Fitting a helical minibinder to a terminase small subunit

The site on this terminase small subunit from Fremauxvirus poses a problem of mixed chemistry. Its strands and loops put greasy side chains beside acidic and basic ones, and covering a charged group is costly unless it finds a partner. Here an 85-residue minibinder is altered step by step, with each variant built from, and compared with, the best design so far. All structures and effects come from computational prediction, and real binding may differ.

Target sequence, possibly a single domain: MAFEIVKLGTDKYTEVLADAHKSYNCSPNFAVRAKSNGEILADIHFQDGPVKEKGLNGVANEDLIVMVMHRLNQFQESEYACKENADAVKHLQGALDALRTRTNKRVQPGVKGTSIK

Starting binder, which the model cannot place on the target with confidence: MSRAERRREQRKDLALFLSMMIRMLERAERGLNSEEDAKRLDELLEEGYPEAKEILEDFPDDEELKAKFAELERAVEEYRAAKAQ

A model of the two together, with the target as the first chain:
Amino acid sequence: MAFEIVKLGTDKYTEVLADAHKSYNCSPNFAVRAKSNGEILADIHFQDGPVKEKGLNGVANEDLIVMVMHRLNQFQESEYACKENADAVKHLQGALDALRTRTNKRVQPGVKGTSIK
Amino acid sequence: MSRAERRREQRKDLALFLSMMIRMLERAERGLNSEEDAKRLDELLEEGYPEAKEILEDFPDDEELKAKFAELERAVEEYRAAKAQ
């Protein structure tokens, strides 16, 4: 079938899937589906190509990190607060800082060729 | 993998394809598709959409799947009509 799927992770109840098709070196399309019946629980289109050249057409990696951090912080304001969530938020903040530092430098690791305009 | 498991996996993959195509067509209607998205959508309509119709014939009693396919058909017709202008 023309729409080939790459399975990226397996949880007890859900599968994370990527479109095997790549654009600008990355898959822009992802889904999360229920393992039992294939129901699509989420679908996500990432930004495909540089915003300045292609226009805004999808989400950034940082957007997903922000969403997860916000939900975890809400749990921390509830009876479900725990150390593991606090630790997860710290790690996610570190990831977010790293991605923003890469963007702010505007200097790509030339040998890697992983810049997004 | 048993034949029954293989058939369940085929159903899940077809349902995924139908849902993803509908989403791509909705994005096109909203002007959210990049040039690469548009090219990919046209390729999927040319090759994948007819294949999906053939696969659907293997599930003749699956009313939910048939309803999803009908939804896709309407979206495809609207997309093609809009492109013809």

1. Q: What happens when binder leucine 16 goes to methionine and arginine 23 to valine? A: Predicted binding is reduced. These first-helix replacements make one greasy side chain more flexible and remove a positive charge. Neither design docks reliably, so contacts cannot explain the difference, and the starting design stays.

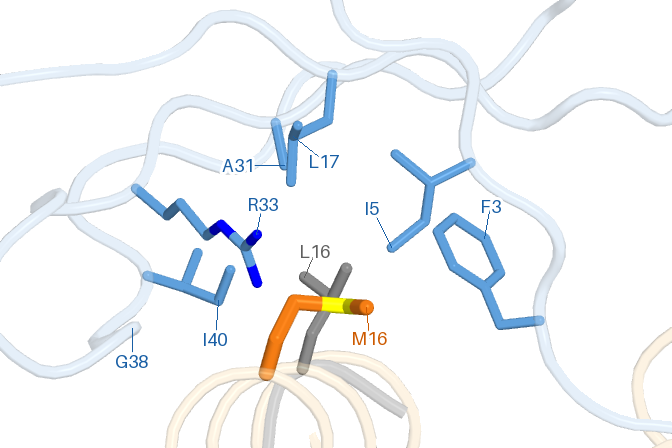
Leucine 16 to methionine near target Ile5, Leu17 and Ile40, with the old side chain gray, the new one orange and target residues blue. Dashes in these pictures mark polar contacts in a single prediction; the text goes by what most predictions agree on, which may be fewer bonds.

2. Q: What about phenylalanine 17 to methionine with aspartate 37 to glutamate? A: Predicted affinity increases, and the binder now has a credible position. Its Met17, in the first helix, rests against target Met1 and Phe3. Its Glu37, in the second, hydrogen-bonds to target His45, although it also lies against the like-charged Asp48. Methionine's flexibility or glutamate's reach could be responsible, and both are kept.

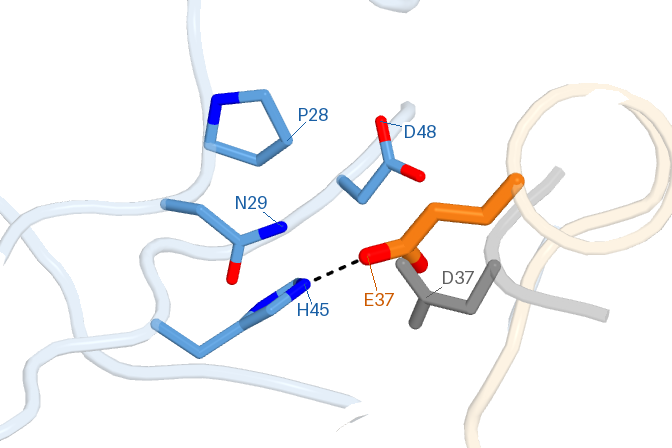
Aspartate 37 to glutamate, with target His45 and Asp48.

3. Q: How does the binder respond to glutamate 9 to aspartate and glutamate 51 to aspartate? A: Predicted binding is weaker, and the placement becomes uncertain again. Binder Glu9 had formed a salt bridge with target Lys7, while Glu51 hydrogen-bonded to the backbone of target Met1 and Ala2. Aspartate has the same charge but is a carbon shorter, and may fall short at either site. Both glutamates stay.

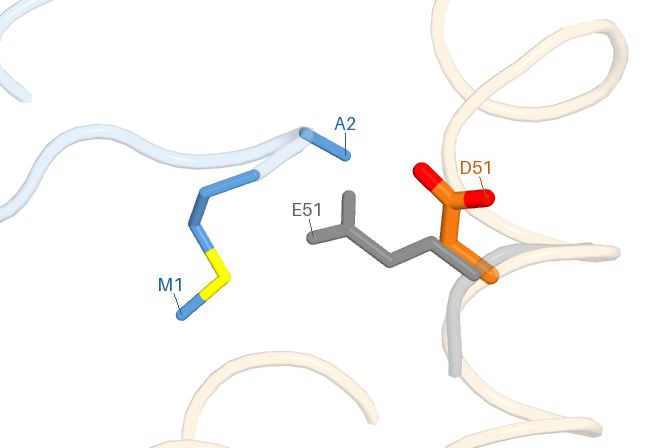
Glutamate 51 to aspartate, with target Met1 and Ala2.

4. Q: And leucine 32 to histidine with glutamate 51 to tryptophan? A: Predicted affinity decreases, again with no dependable docking. Leu32, in the binder's connecting loop, had leaned on target Asn57, and histidine is more polar and differently shaped. Tryptophan cannot accept the backbone hydrogen bonds that Glu51 did. Either change might unseat the binder, and neither is kept.

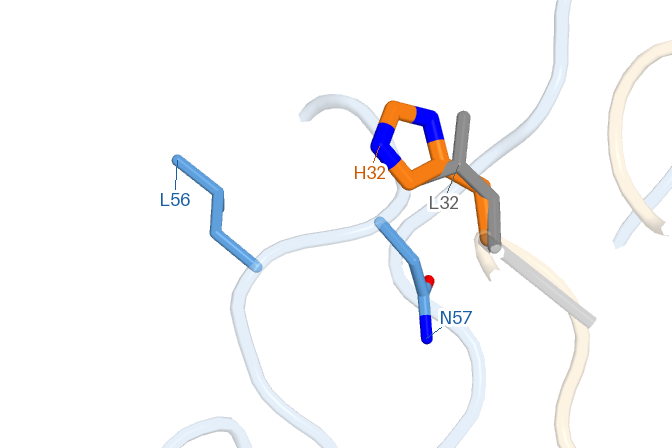
Leucine 32 to histidine, with target Leu56 and Asn57.

5. Q: What follows from arginine 8 to serine and methionine 20 to tryptophan? A: Predicted binding is greatly improved. Binder Met20 touched target Phe3, Asn29 and Phe30. Trp20 keeps these, spreads over Ala18, Asp19 and Ala31, and hydrogen-bonds to Asp43. Binder Glu9 also gains a salt bridge to target Arg33. Position 8 has no lasting contact in either form, so the broad indole ring is the likelier cause, though it is not tested alone. Both replacements carry forward.

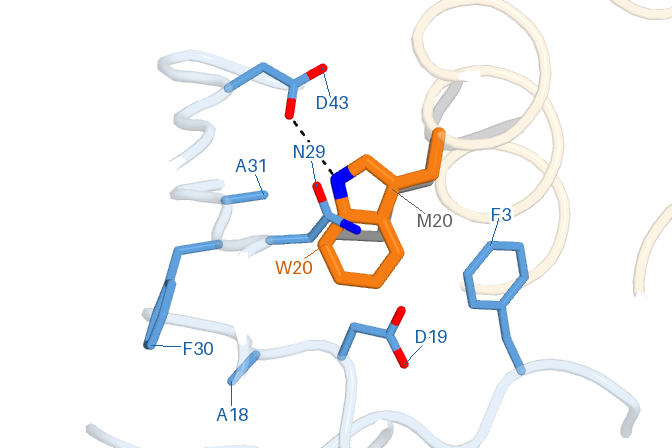
Methionine 20 to tryptophan, with target Phe3, Asn29, Phe30 and Asp43.

6. Q: What is the effect of aspartate 13 to leucine plus glutamate 37 to histidine? A: Predicted affinity falls sharply. In the binder's first helix, Leu13 adds greasy contact with target Met1 and Phe3 but gives up aspartate's salt bridge to Arg33. Binder His37 turns toward target Pro28 and Asn29, leaving His45. The new contacts apparently do not repay the lost polar pairings, and the variant is dropped.

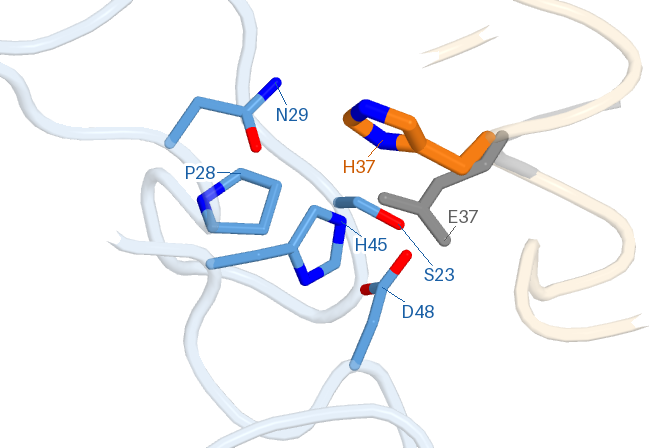
Glutamate 37 to histidine, with target Pro28, Asn29 and His45.

7. Q: How do arginine 27 to lysine and glutamate 35 to leucine fare? A: Predicted binding is much weaker. Binder Arg27 lay against target His45 and hydrogen-bonded to both it and the Asn57 backbone, whereas lysine merely touches Asn57. Position 35 only grazed the target to begin with. This points to arginine's flat, branched tip mattering beyond its charge. Both replacements are discarded.

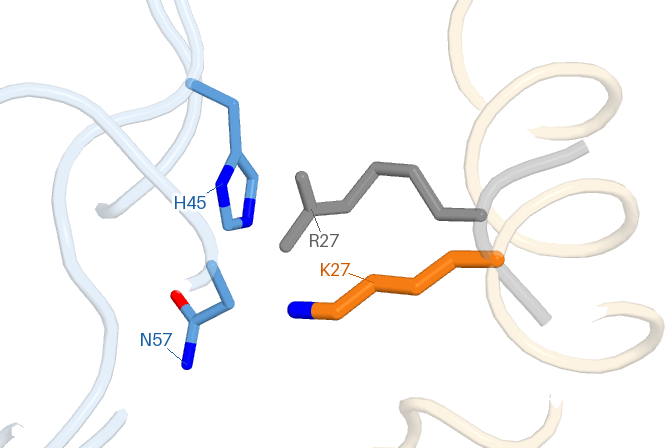
Arginine 27 to lysine, with target His45 and Asn57.

8. Q: What comes of serine 19 to tyrosine with arginine 40 to asparagine? A: Predicted binding is reduced. Binder Tyr19 reaches target Ile40 and hydrogen-bonds to Asp43, while Trp20 loses its own bond to that aspartate. In the second helix, Asn40 stays against target His21 but trades a backbone hydrogen bond at Ala2 for one at Lys22. The new bonds may simply displace old ones, and the variant is set aside.

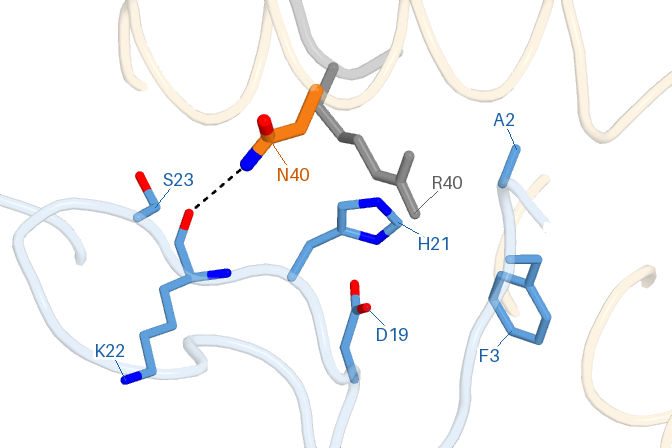
Arginine 40 to asparagine, with target Ala2, His21 and Lys22.

9. Q: What if glutamate 36 goes to serine and arginine 40 to alanine? A: There is a large drop in predicted affinity. Binder Ser36 still meets target Tyr24 and adds a hydrogen bond to Ser23, but Ala40 loses arginine's contacts with target Ala2 and His21. A methyl group is probably too small to span that gap. Neither replacement is retained.

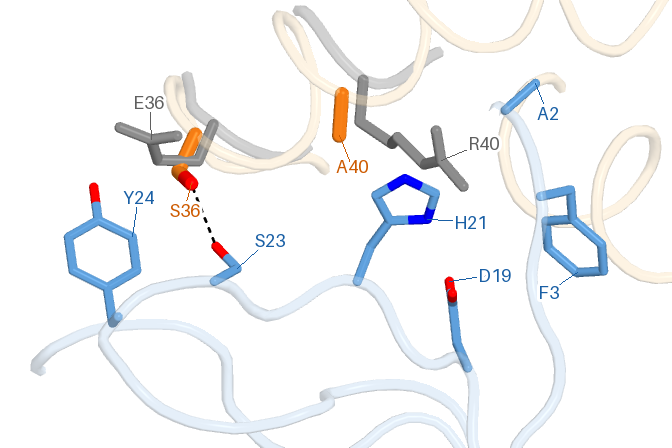
Glutamate 36 to serine and arginine 40 to alanine, with target Ala2, His21, Ser23 and Tyr24.

10. Q: What does aspartate 13 to serine do by itself? A: It weakens predicted binding. Binder Asp13 sat against target Ile5 and paired with Arg33, while the small, neutral serine only brushes Arg33. Binder Leu16 also slips off target Leu17. This lone replacement shows that aspartate is preferred to serine here, plausibly for both charge and fit, so Asp13 stays.

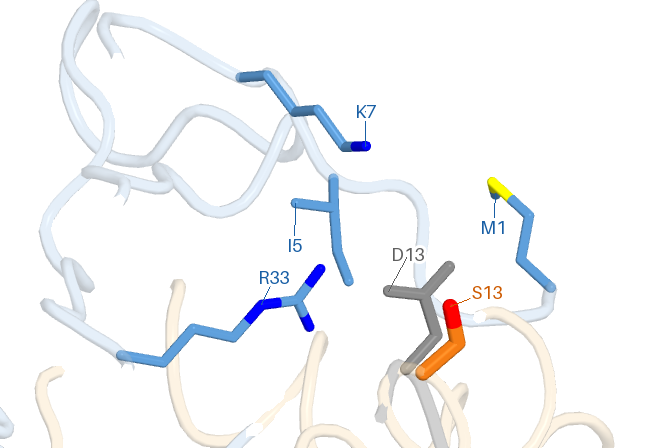
Aspartate 13 to serine, with target Ile5 and Arg33.

11. Q: Next, what of aspartate 13 to glutamate with glutamate 36 to alanine? A: Predicted binding is greatly reduced. Binder Glu13 keeps the charge, yet lies against target Met1 and leaves Ile5 and Arg33. Binder Ala36 still touches target Tyr24. Position 13 seems to need the right length as well as an acid, although trimming position 36 may contribute. The variant is dropped.

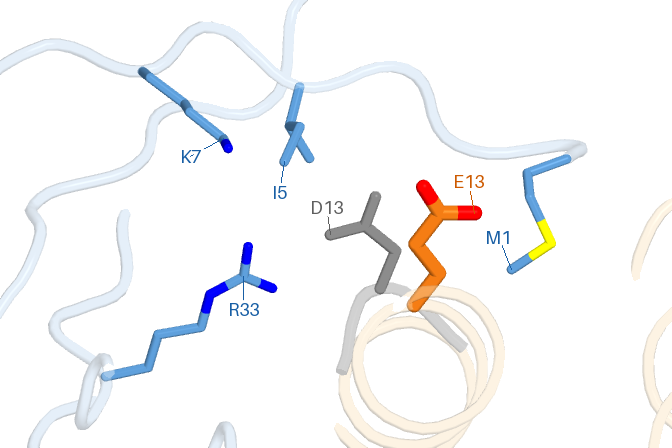
Aspartate 13 to glutamate, with target Met1, Ile5 and Arg33.

12. Q: Where do lysine 12 to glutamine and leucine 44 to tyrosine lead? A: To much weaker predicted binding. Binder Gln12 avoids lysine's like-charge encounter with target Arg33 but loses its hydrogen bond to the Lys35 backbone, and the salt bridge from binder Glu9 to Arg33 disappears. Binder Tyr44 keeps leucine's contacts with target Ala2 and Phe3 and adds a hydrogen bond to Asp19. These changes do not clearly explain so large a loss. Neither replacement stays.

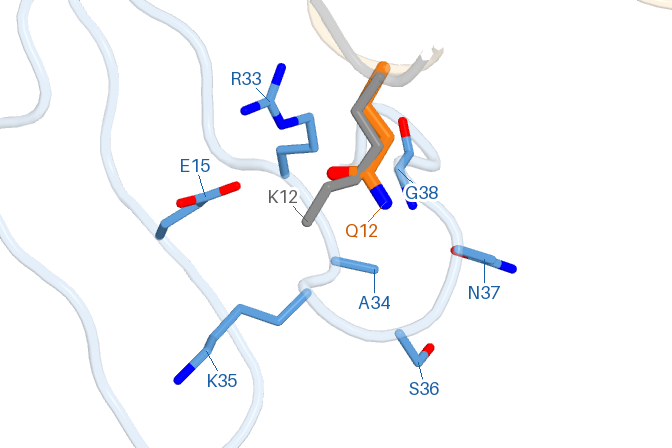
Lysine 12 to glutamine, with target Arg33, Lys35, Asn37 and Gly38.

13. Q: What does serine 34 to threonine change? A: Predicted binding is stronger. This binder loop residue keeps its hydrogen bond to target Asp48 and now also nestles against Tyr24, Asp48 and Lys54. Threonine's extra methyl likely fills spare room while preserving the hydroxyl. Farther away, binder Lys12 gains a salt bridge to target Glu15. Thr34 joins the best design so far.

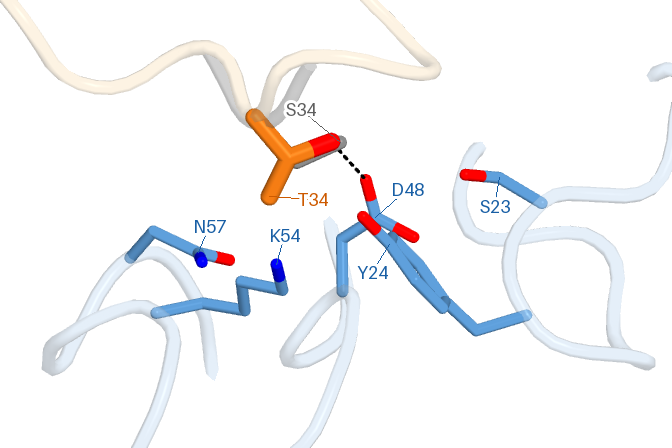
Serine 34 to threonine, with target Tyr24, Asp48 and Lys54.

14. Q: How about methionine 21 to lysine with arginine 27 to valine? A: Predicted affinity decreases steeply, and the binder shifts on the target. Its Lys21 still touches target Phe3 and gains a salt bridge to Asp19. Its Val27, like the earlier lysine, loses the hydrogen bonds to target His45 and Asn57. That recurring loss suggests Arg27 is an anchor, though it is never replaced alone. The variant is rejected.

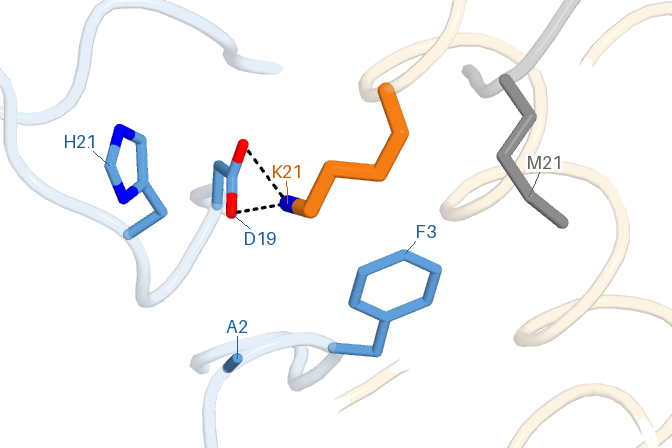
Methionine 21 to lysine, with target Phe3 and Asp19.

15. Q: What results from lysine 12 to alanine and arginine 23 to leucine? A: Predicted binding is far weaker. Binder Ala12 keeps its backbone hydrogen bond to target Arg33 but loses Glu15, Lys35, Asn37 and Gly38. Binder Leu23 gives up arginine's salt bridge to target Asp43 and hydrogen bond to Asn29. Nonpolar side chains appear ill-suited to these polar surroundings, and both are discarded.

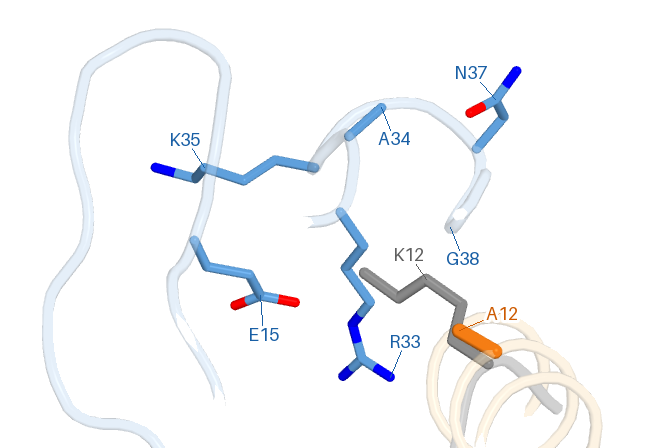
Lysine 12 to alanine, with target Glu15, Arg33, Lys35 and Asn37.

16. Q: What happens with arginine 11 to asparagine and tryptophan 20 to leucine? A: Predicted affinity drops a long way. Binder Arg11 only skimmed target Asn37, so asparagine has little contact to lose. Binder Leu20, however, retains just target Phe3 from tryptophan's wide footprint. Greasiness alone seems insufficient here without the ring's size and hydrogen-bond donor. The previous residues stay.

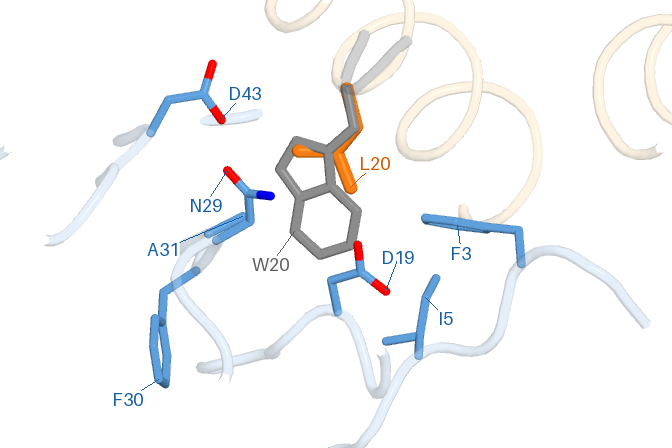
Tryptophan 20 to leucine, with target Phe3, Asn29, Phe30 and Ala31.

17. Q: What do arginine 23 to lysine and arginine 40 to tyrosine bring? A: Predicted binding is improved. Binder Lys23 leaves target His45 but preserves the Asp43 salt bridge and Asn29 hydrogen bond. Binder Tyr40 lets go of the target's Ala2 backbone, lies against His21 and Asp19, and hydrogen-bonds to the latter. Binder Trp20 also gains contact with target Leu17 and a hydrogen bond to Asn29. The credit cannot be divided, and both replacements are kept.

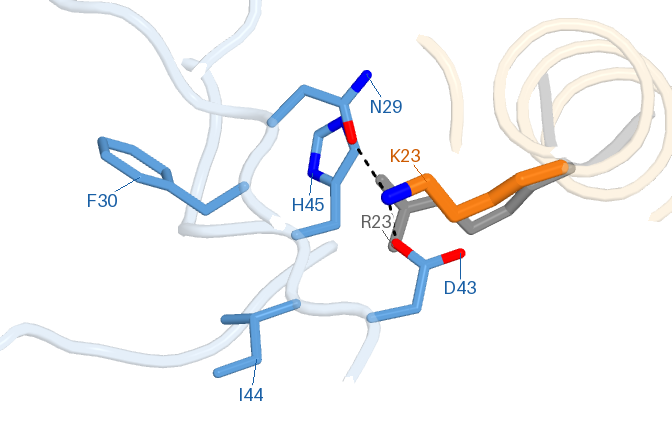
Arginine 23 to lysine, with target Asn29, Asp43 and His45.

That variant is the best overall, with a confidently modelled interface and far stronger predicted binding than the start. It carries Ser8, Met17, Trp20, Lys23, Thr34, Glu37 and Tyr40.

Final sequence: MSRAERRSEQRKDLALMLSWMIKMLERAERGLNTEEEAKYLDELLEEGYPEAKEILEDFPDDEELKAKFAELERAVEEYRAAKAQ

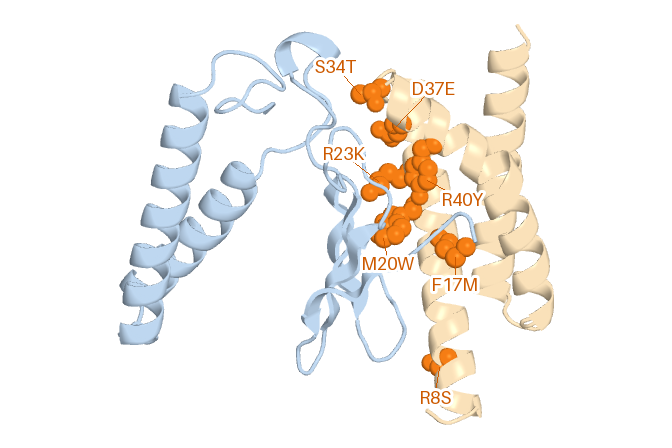
The final complex, with the target pale blue, the binder pale orange and side chains that differ from the start as orange spheres.

So what does this target want? The predictions favor a large aromatic at binder position 20, covering the strands around target Phe30 and reaching Phe3. Greasy binder residues Leu16, Met17, Met21 and Leu44 accompany it, with the last three also gathering on target Phe3.

Around that core, they favor polar side chains of the right length. On the binder's first helix, these are Glu9 and Asp13 for target Lys7 and Arg33, Lys12 for the Lys35 backbone, a positive residue at 23 for Asp43, and Arg27 for His45 and Asn57. Beyond it, Thr34 suits target Asp48, Glu37 suits His45, and Tyr40 suits Asp19 and His21, while Leu32 and Glu51 meet target Asn57 and Met1.

The predictions argue against shrinking positions 20 or 40, swapping paired charges for greasy groups, and assuming that equal charge means equal fit, especially at 13 and 27. Most of these preferences rest on paired replacements, and only those for Asp13 and Thr34 over serine are isolated.